Scientist: The target is a sulfotransferase family 2 domain-containing protein from Pseudooceanicola nitratireducens.

Target sequence: MPILRIEEKLVYFAHVPKCAGTSVERYLLNASVEMAFHDGQHYKREGRPPWSATSPQHVDKIALDHLFPQALFADGFSVVRHPAKRARSAFHYAQKVYGLKWTGFEAWLRSIGKMDISQHRTFDNHTLPMTAMVPDWIENIFRLEDGEAAIVTYLDTLLGRQSSEPALPRFQTYTPVTSRTLAGRLLSPIRRPKAPELDEGLCRLVFEVYREDYERFGYGWDDPLKGAAHG

Starting minibinder: QFISKSLALYLKKDNPKVVEMFKAKKAKGEMTPEEEEKFRILKEDRKKLFSELVKKGLIPKSKFEELVKFLESN

Backbone model:
Amino acid sequence: MPILRIEEKLVYFAHVPKCAGTSVERYLLNASVEMAFHDGQHYKREGRPPWSATSPQHVDKIALDHLFPQALFADGFSVVRHPAKRARSAFHYAQKVYGLKWTGFEAWLRSIGKMDISQHRTFDNHTLPMTAMVPDWIENIFRLEDGEAAIVTYLDTLLGRQSSEPALPRFQTYTPVTSRTLAGRLLSPIRRPKAPELDEGLCRLVFEVYREDYERFGYGWDDPLKGAAHG
Amino acid sequence: QFISKSLALYLKKDNPKVVEMFKAKKAKGEMTPEEEEKFRILKEDRKKLFSELVKKGLIPKSKFEELVKFLESN
Repeated sequence: MPILRIEEKLVYFAHVPKCAGTSVERYLLNASVEMAFHDGQHYKREGRPPWSATSPQHVDKIALDHLFPQALFADGFSVVRHPAKRARSAFHYAQKVYGLKWTGFEAWLRSIGKMDISQHRTFDNHTLPMTAMVPDWIENIFRLEDGEAAIVTYLDTLLGRQSSEPALPRFQTYTPVTSRTLAGRLLSPIRRPKAPELDEGLCRLVFEVYREDYERFGYGWDDPLKGAAHG
Repeated sequence: QFISKSLALYLKKDNPKVVEMFKAKKAKGEMTPEEEEKFRILKEDRKKLFSELVKKGLIPKSKFEELVKFLESN
């Protein structure tokens, strides 16, 4: 639930897990933006458990609307991703961080799809639909597949500046958000079973689990099979 | 940075489902004295969070009155 303070204005960043939110937050922090509800140390409390299961940046829109009025915010934005690609990345996060052993990606999708997905708050909200994270009043929604130039242009406009090289900091999607701050760190040698390549069956299954995300954010169920950039 | 602990405490106590249940009961006149007290405590915890945000400069002081008005309606 990152809240940006830019002078006397507040801007909401709906941080959707596995949609490059850490790169956006890094860009803003590197620009010295004041940011509430961001904690890069949430799971790195040296011998102490985290004070909550959900990190402050991954709080959903229901909790936002409960805590803060919409009128508080001068603007809001989000970055979203194709639901099938996001689900694949969320599966690898669940394996690495929560030790989801012996479960294949298809079995995991069927398991989380047995309940109302809008209530599936496990894995630091990584299985919640994107529409549960992005308030309905937010109009500045960037699809990760459309590239980062529009995102950086928007951020620079908020900050009243222009970057000579409009690029976000780079991260690999399978690694916990904090591990990419260490240059040259390799992926963990302890591997979990990878999610297989997205085929028609898996794409249809993710579509059935996350239907509202396809409709709201303008994704097609078979976009990953075509190799097409959306938008 | 510093807000994560305060937010976590509110999320544990101030579950949106619990607050929506209390709002619905209050609208029907079905709140017990114990439920009224729990609801009041949840509001006070939110007000304390807002005060901490303003104190740390993360939310402008000029926004605090708007937040208190919101809290009184919710």

Colleague: Every structure and every effect on binding here is a computed prediction about the interface, not a measurement.

Scientist: With D14K and E66D in the binder, is binding to the target tightened or loosened?

Colleague: Loosened, by the look of the prediction, so neither mutation is kept. Binder position 14, in a loop, has no lasting contact as either Asp or Lys. The binder's Glu66, in helix 4, grazes the target's Pro69, Ala71 and Leu72, and the shorter Asp no longer does. Nearby, the binder's Leu67 and Phe70 lose some packing. Helix 4 may sit less snugly, but the two mutations can't be judged separately.

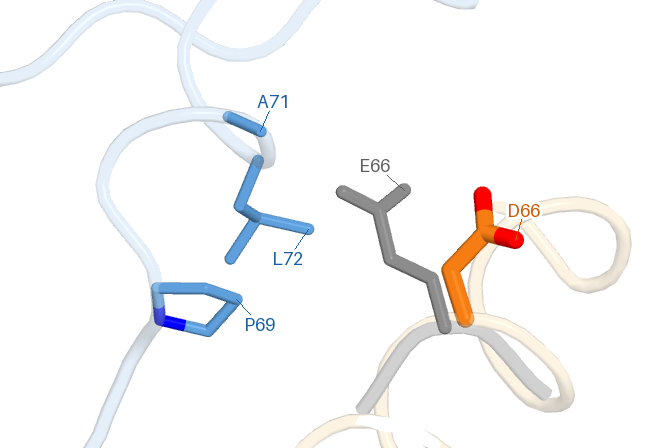
E66D beside target Pro69, Ala71 and Leu72, with the old side chain gray, the new one orange and the target's residues blue. Dashes in these pictures mark polar contacts in a single prediction; the discussion ignores those that don't recur across predictions.

Scientist: What happens to binding in the mutant with L7W and L67V?

Colleague: It likely goes down, according to the prediction, and the starting design stays. In helix 1, the binder's Leu7 rests on target Met1, Phe37 and Pro56, while the bulkier Trp meets target Phe37, Leu67 and Phe68. Shrinking the binder's own Leu67 to Val gives up target Phe68 and leaves only a brush with Leu72. Hydrogen bonds appear elsewhere, but they seem not to make up for the disturbed packing.

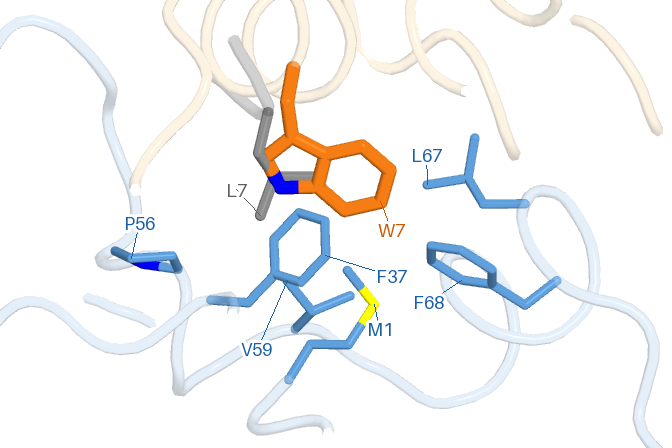
L7W among target Met1, Phe37, Pro56, Val59, Leu67 and Phe68.

Scientist: What would you expect if F70W were applied to the binder?

Colleague: Expect roughly unchanged binding. The binder's Phe70, in helix 4, lies across the target stretch from His66 to Pro69. Trp keeps all of that except His66, which the binder's Tyr10 now touches and hydrogen-bonds. Meanwhile the binder's Leu67 loses target Phe68. Gains and losses may cancel, and the mutant isn't adopted.

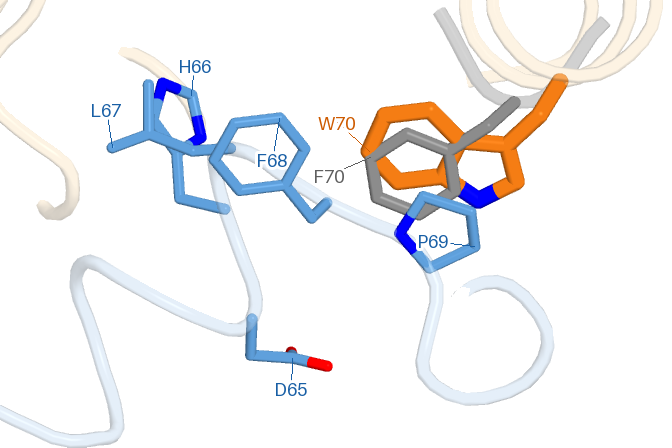
F70W against target Asp65, His66, Leu67, Phe68 and Pro69.

Scientist: Does S4A tighten binding or loosen it?

Colleague: Seemingly neither, as modelled, so Ser stays. The binder's Ser4, in helix 1, touches target Asp39 and Pro56, and Ala keeps only Asp39. Elsewhere, the binder's Ser62 gains a hydrogen bond to target Glu8, while binder Arg46 and Phe50 stop packing against target Leu67. The hydroxyl at position 4 appears to matter little.

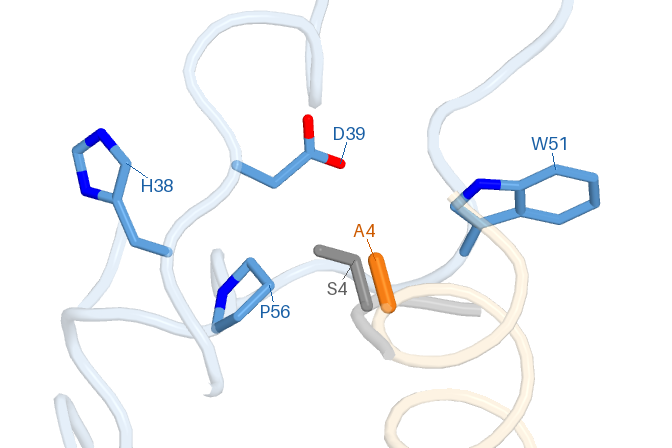
S4A near target His38, Asp39, Trp51 and Pro56.

Scientist: What happens to binding with S4K and L53V together?

Colleague: Predicted binding drops sharply, and both are discarded. The binder's new Lys4 makes a salt bridge with target Asp39 and touches Trp51, but it also sits near the positive charge of target Arg45. In helix 3, the binder's Leu53 spans target Phe37 and Phe68, whereas the shorter Val reaches only Phe37. Charge repulsion, lost hydrophobic contact or both could be responsible.

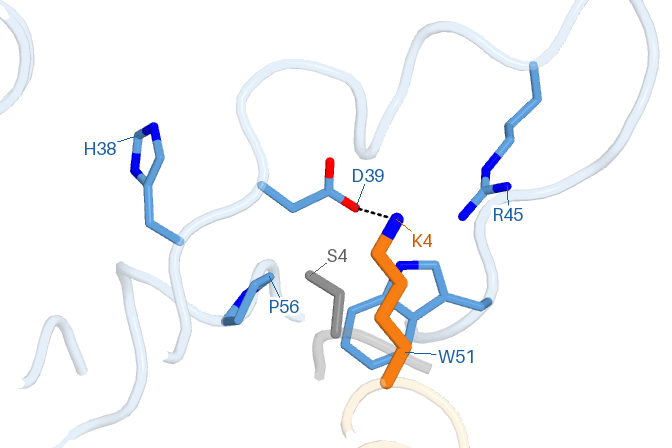
S4K with target His38, Asp39, Arg45, Trp51 and Pro56.

Scientist: What would you expect from K5I combined with R46V?

Colleague: Expect much weaker binding, so neither goes forward. The binder's Lys5, in helix 1, lies against target Trp51. Its Arg46, in helix 3, hydrogen-bonds to the backbone of target His66 and leans on Leu67 next to it. A Val side chain can't make that bond, and beta-branched residues tend to suit helices less well. The mutant can't be placed reliably on the target, though, so I'm reasoning from the old contacts alone.

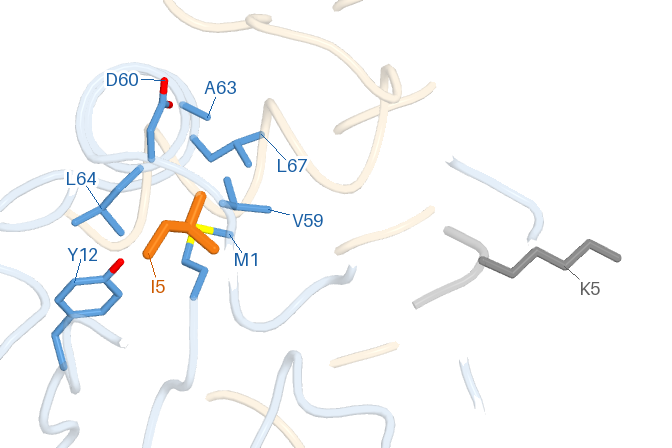
K5I, with the mutant laid onto the earlier design's pose, shown with target residues including Met1, Tyr12, Val59 and Leu67.

Scientist: With L11R and F50Q, is binding tightened or loosened?

Colleague: Greatly loosened, the prediction suggests, and the starting design stands. The binder's Leu11, in helix 1, just skims target Val59 and Ala63, and its Phe50, in helix 3, sits against target Leu67 and Phe68. No dependable bound arrangement emerges for the mutant. Both mutations put polar groups beside nonpolar surface, where they would plausibly shed water for little return.

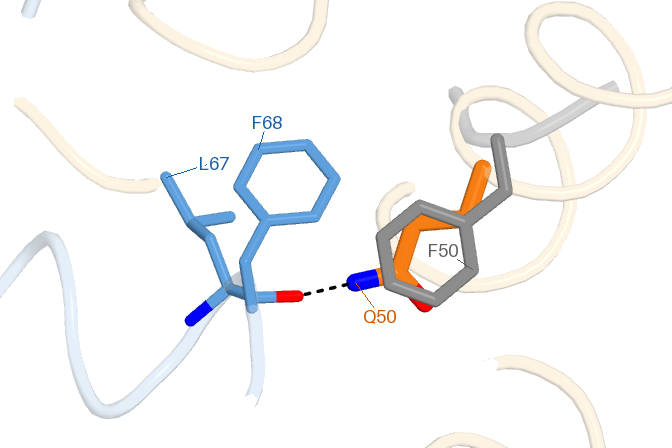
F50Q beside target Leu67 and Phe68.

Scientist: What happens to binding in the R46N mutant?

Colleague: It is predicted to fall a long way, so Arg stays. Asn makes only glancing contact with target His66 and Leu67, the hydrogen bond to the His66 backbone goes, and the binder shifts on the target. Asn can donate hydrogen bonds too, so Arg's reach is probably what counts. That would also fit the mutant carrying R46V.

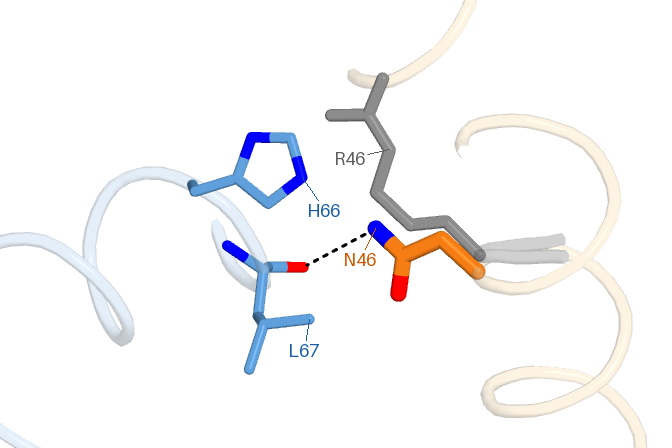
R46N beside target His66 and Leu67.

Scientist: What would you expect if the binder carried A8S and K12I?

Colleague: Expect weaker binding, likely, and neither is kept. Both are in helix 1. Binder position 8 touches target Trp51 as either Ala or Ser, while position 12 trades a faint contact with Trp51 for packing against target Thr54. Those contacts don't explain the decline. Ser favors helices less than Ala does, which is one possibility.

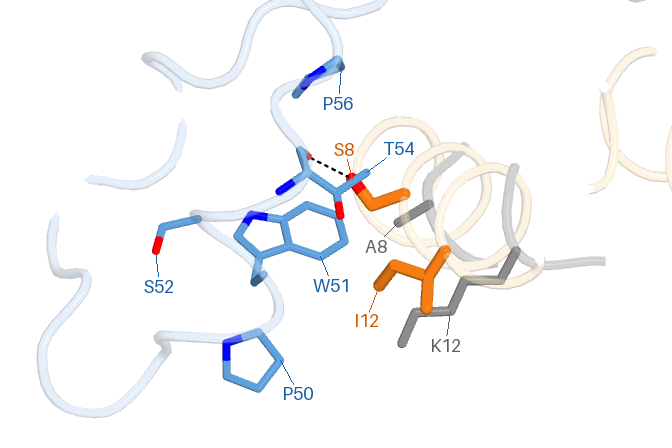
A8S and K12I near target Pro50, Trp51, Ser52, Thr54 and Pro56.

Scientist: Do L49Y and L53R tighten binding or loosen it?

Colleague: They loosen it severely in the prediction, and both are dropped. In helix 3, the binder's Leu49 and Leu53 both press on target Phe37, and Leu53 also reaches target Phe68. The mutant's placement is too uncertain to read new contacts from. A larger ring and a charge may be more than this hydrophobic patch can accommodate.

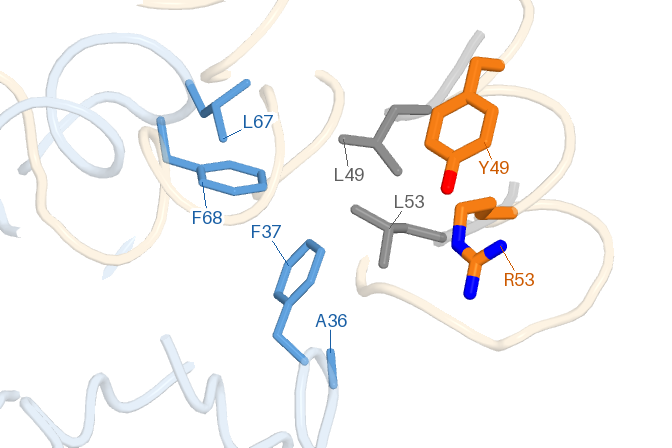
L53R and L49Y, with the mutant laid onto the earlier design's pose, near target Ala36, Phe37, Leu67 and Phe68.

Scientist: What happens to binding with F50Y?

Colleague: Predicted binding goes up, and this becomes the best design so far. The binder's Phe50 offers target Leu67 and Phe68 only nonpolar contact. Tyr keeps a ring against Phe68 and adds a hydrogen bond to the backbone of target Leu67. Its hydroxyl apparently finds a partner without sacrificing the aromatic ring, which Gln lacks in the earlier double mutant.

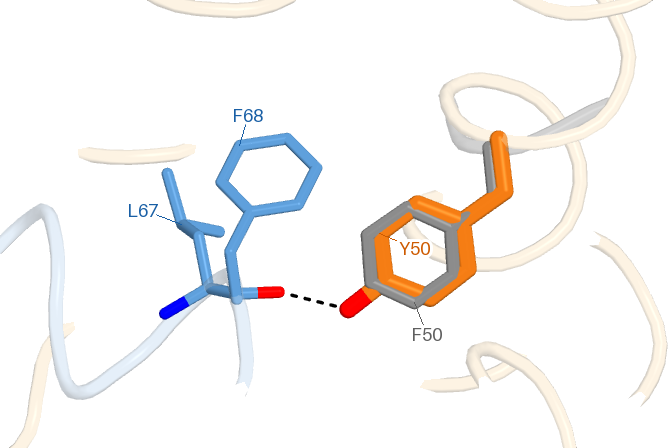
F50Y beside target Leu67 and Phe68.

Scientist: What would you expect from adding K63R to that design?

Colleague: Expect about the same binding, so we continue with F50Y alone. The binder's Lys63, in helix 4, lies against target Leu72. Arg keeps that contact and hydrogen-bonds to the backbone of target Ala71 and Leu72, while the binder's Leu67 picks up target Pro69. The extra contacts bring no clear benefit, perhaps because fixing a flexible side chain in place has its own cost.

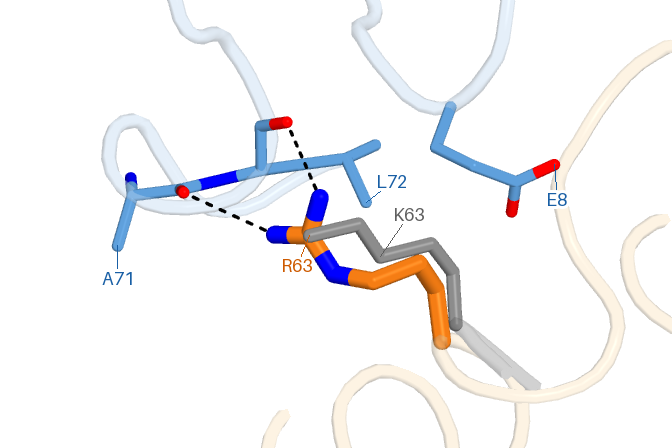
K63R with target Glu8, Ala71 and Leu72.

Scientist: With D45F and F70W on top of F50Y, is binding tightened or loosened?

Colleague: Tightened, going by the prediction, and both join the best design so far. Binder position 45, in helix 3, has no consistent target contact as Asp or Phe. The binder's Trp70 again covers target Leu67, Phe68 and Pro69 and gives up His66. The binder's Leu7 moves from target Met1 to target Leu67, and the binder's Leu67 gains target Pro69.

Scientist: Which mutation is responsible?

Colleague: We can't tell. F70W is about neutral in the starting design, and D45F never appears alone. The combination may settle the helices differently against the target, but the direct contacts don't account for the gain.

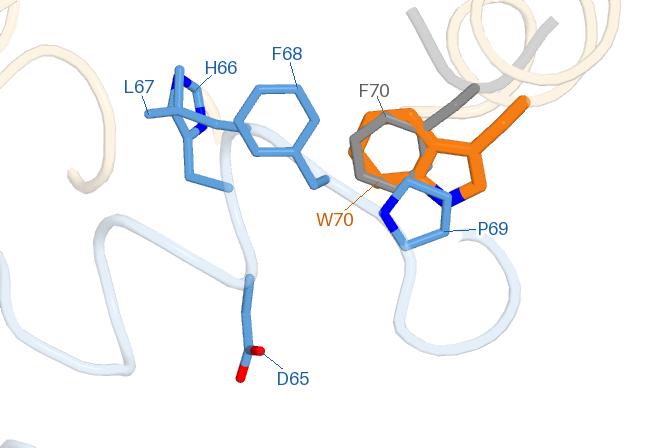
F70W with target Asp65, His66, Leu67, Phe68 and Pro69.

Scientist: What happens to binding when V19L is added?

Colleague: It likely goes down, as computed, so Val stays. Binder position 19, in helix 2, touches target His66 either way. With Leu, however, the binder's Tyr10 loses its hydrogen bond and packing with His66 and touches target Leu67 instead, while the binder's Leu7 slips back to target Met1. The longer side chain may crowd the arrangement around that histidine.

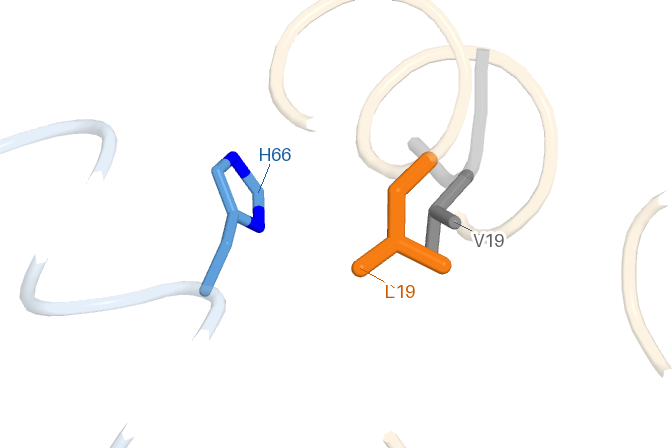
V19L beside target His66.

Scientist: What would you expect if W70K were applied to the best design so far?

Colleague: Expect far weaker binding, so Trp is retained. The binder's Trp70 covers target Leu67, Phe68 and Pro69, whereas Lys finds no stable contact. The binder shifts, its Leu7 leaves target Phe37 and Leu67, and its Tyr10 loses the hydrogen bond to target His66, though some new contacts form elsewhere. Since Phe and Trp both serve here, a broad aromatic face seems to help hold the binder in position.

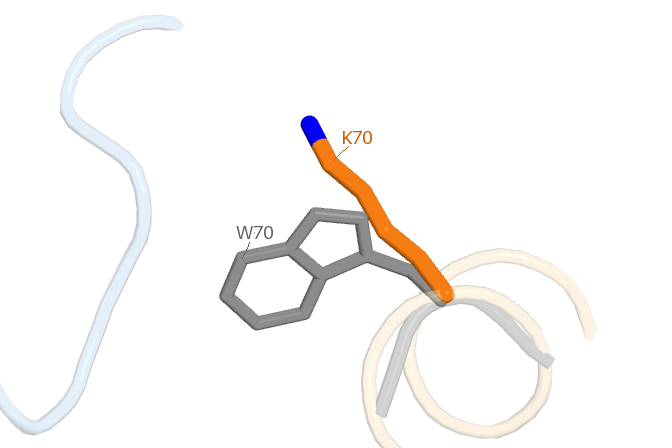
W70K, with the old binder laid onto the new pose and no target residue close enough to be drawn.

Scientist: Which design comes out best overall?

Colleague: The one carrying D45F, F50Y and F70W. It is predicted to bind far better than the starting design, with a confidently modelled interface.

Final sequence: QFISKSLALYLKKDNPKVVEMFKAKKAKGEMTPEEEEKFRILKEFRKKLYSELVKKGLIPKSKFEELVKWLESN

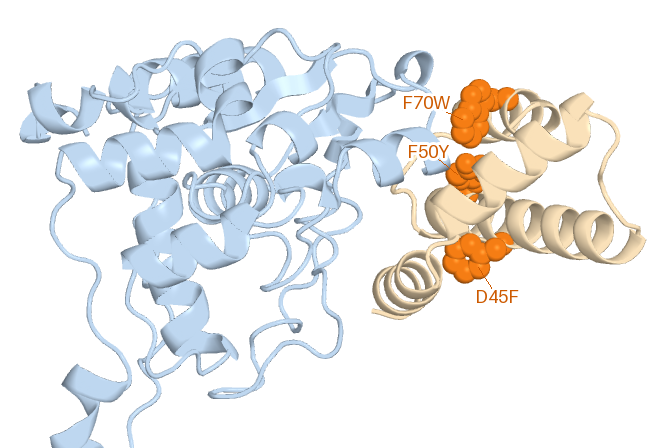
The whole final complex, with the target pale blue, the binder pale orange and the side chains that differ from the start as orange spheres.

Scientist: So what does this target want from a binder?

Colleague: The predictions favor hydrophobic cover over target Phe37, Leu67, Phe68, Pro69 and Leu72. The binder supplies it with leucines at 7, 49, 53 and 67 and an aromatic ring at 70, although the evidence for the leucines comes from double mutants. They also favor hydrogen bonds placed right beside that packing: the binder's long Arg46 to the backbone of target His66, and its Tyr50 to the backbone of target Leu67. A compact Val at binder position 19 appears to leave room for the binder's Tyr10 to engage target His66 as well.

They disfavor shortening binder Arg46, enlarging Val19 or replacing the ring at 70 with Lys. Mutants that resize the leucines or bring charge onto the nonpolar face also fare worse. Ala at binder position 4 and Arg at 63 are tolerated, but an added hydrogen bond or salt bridge is no guarantee of better predicted binding.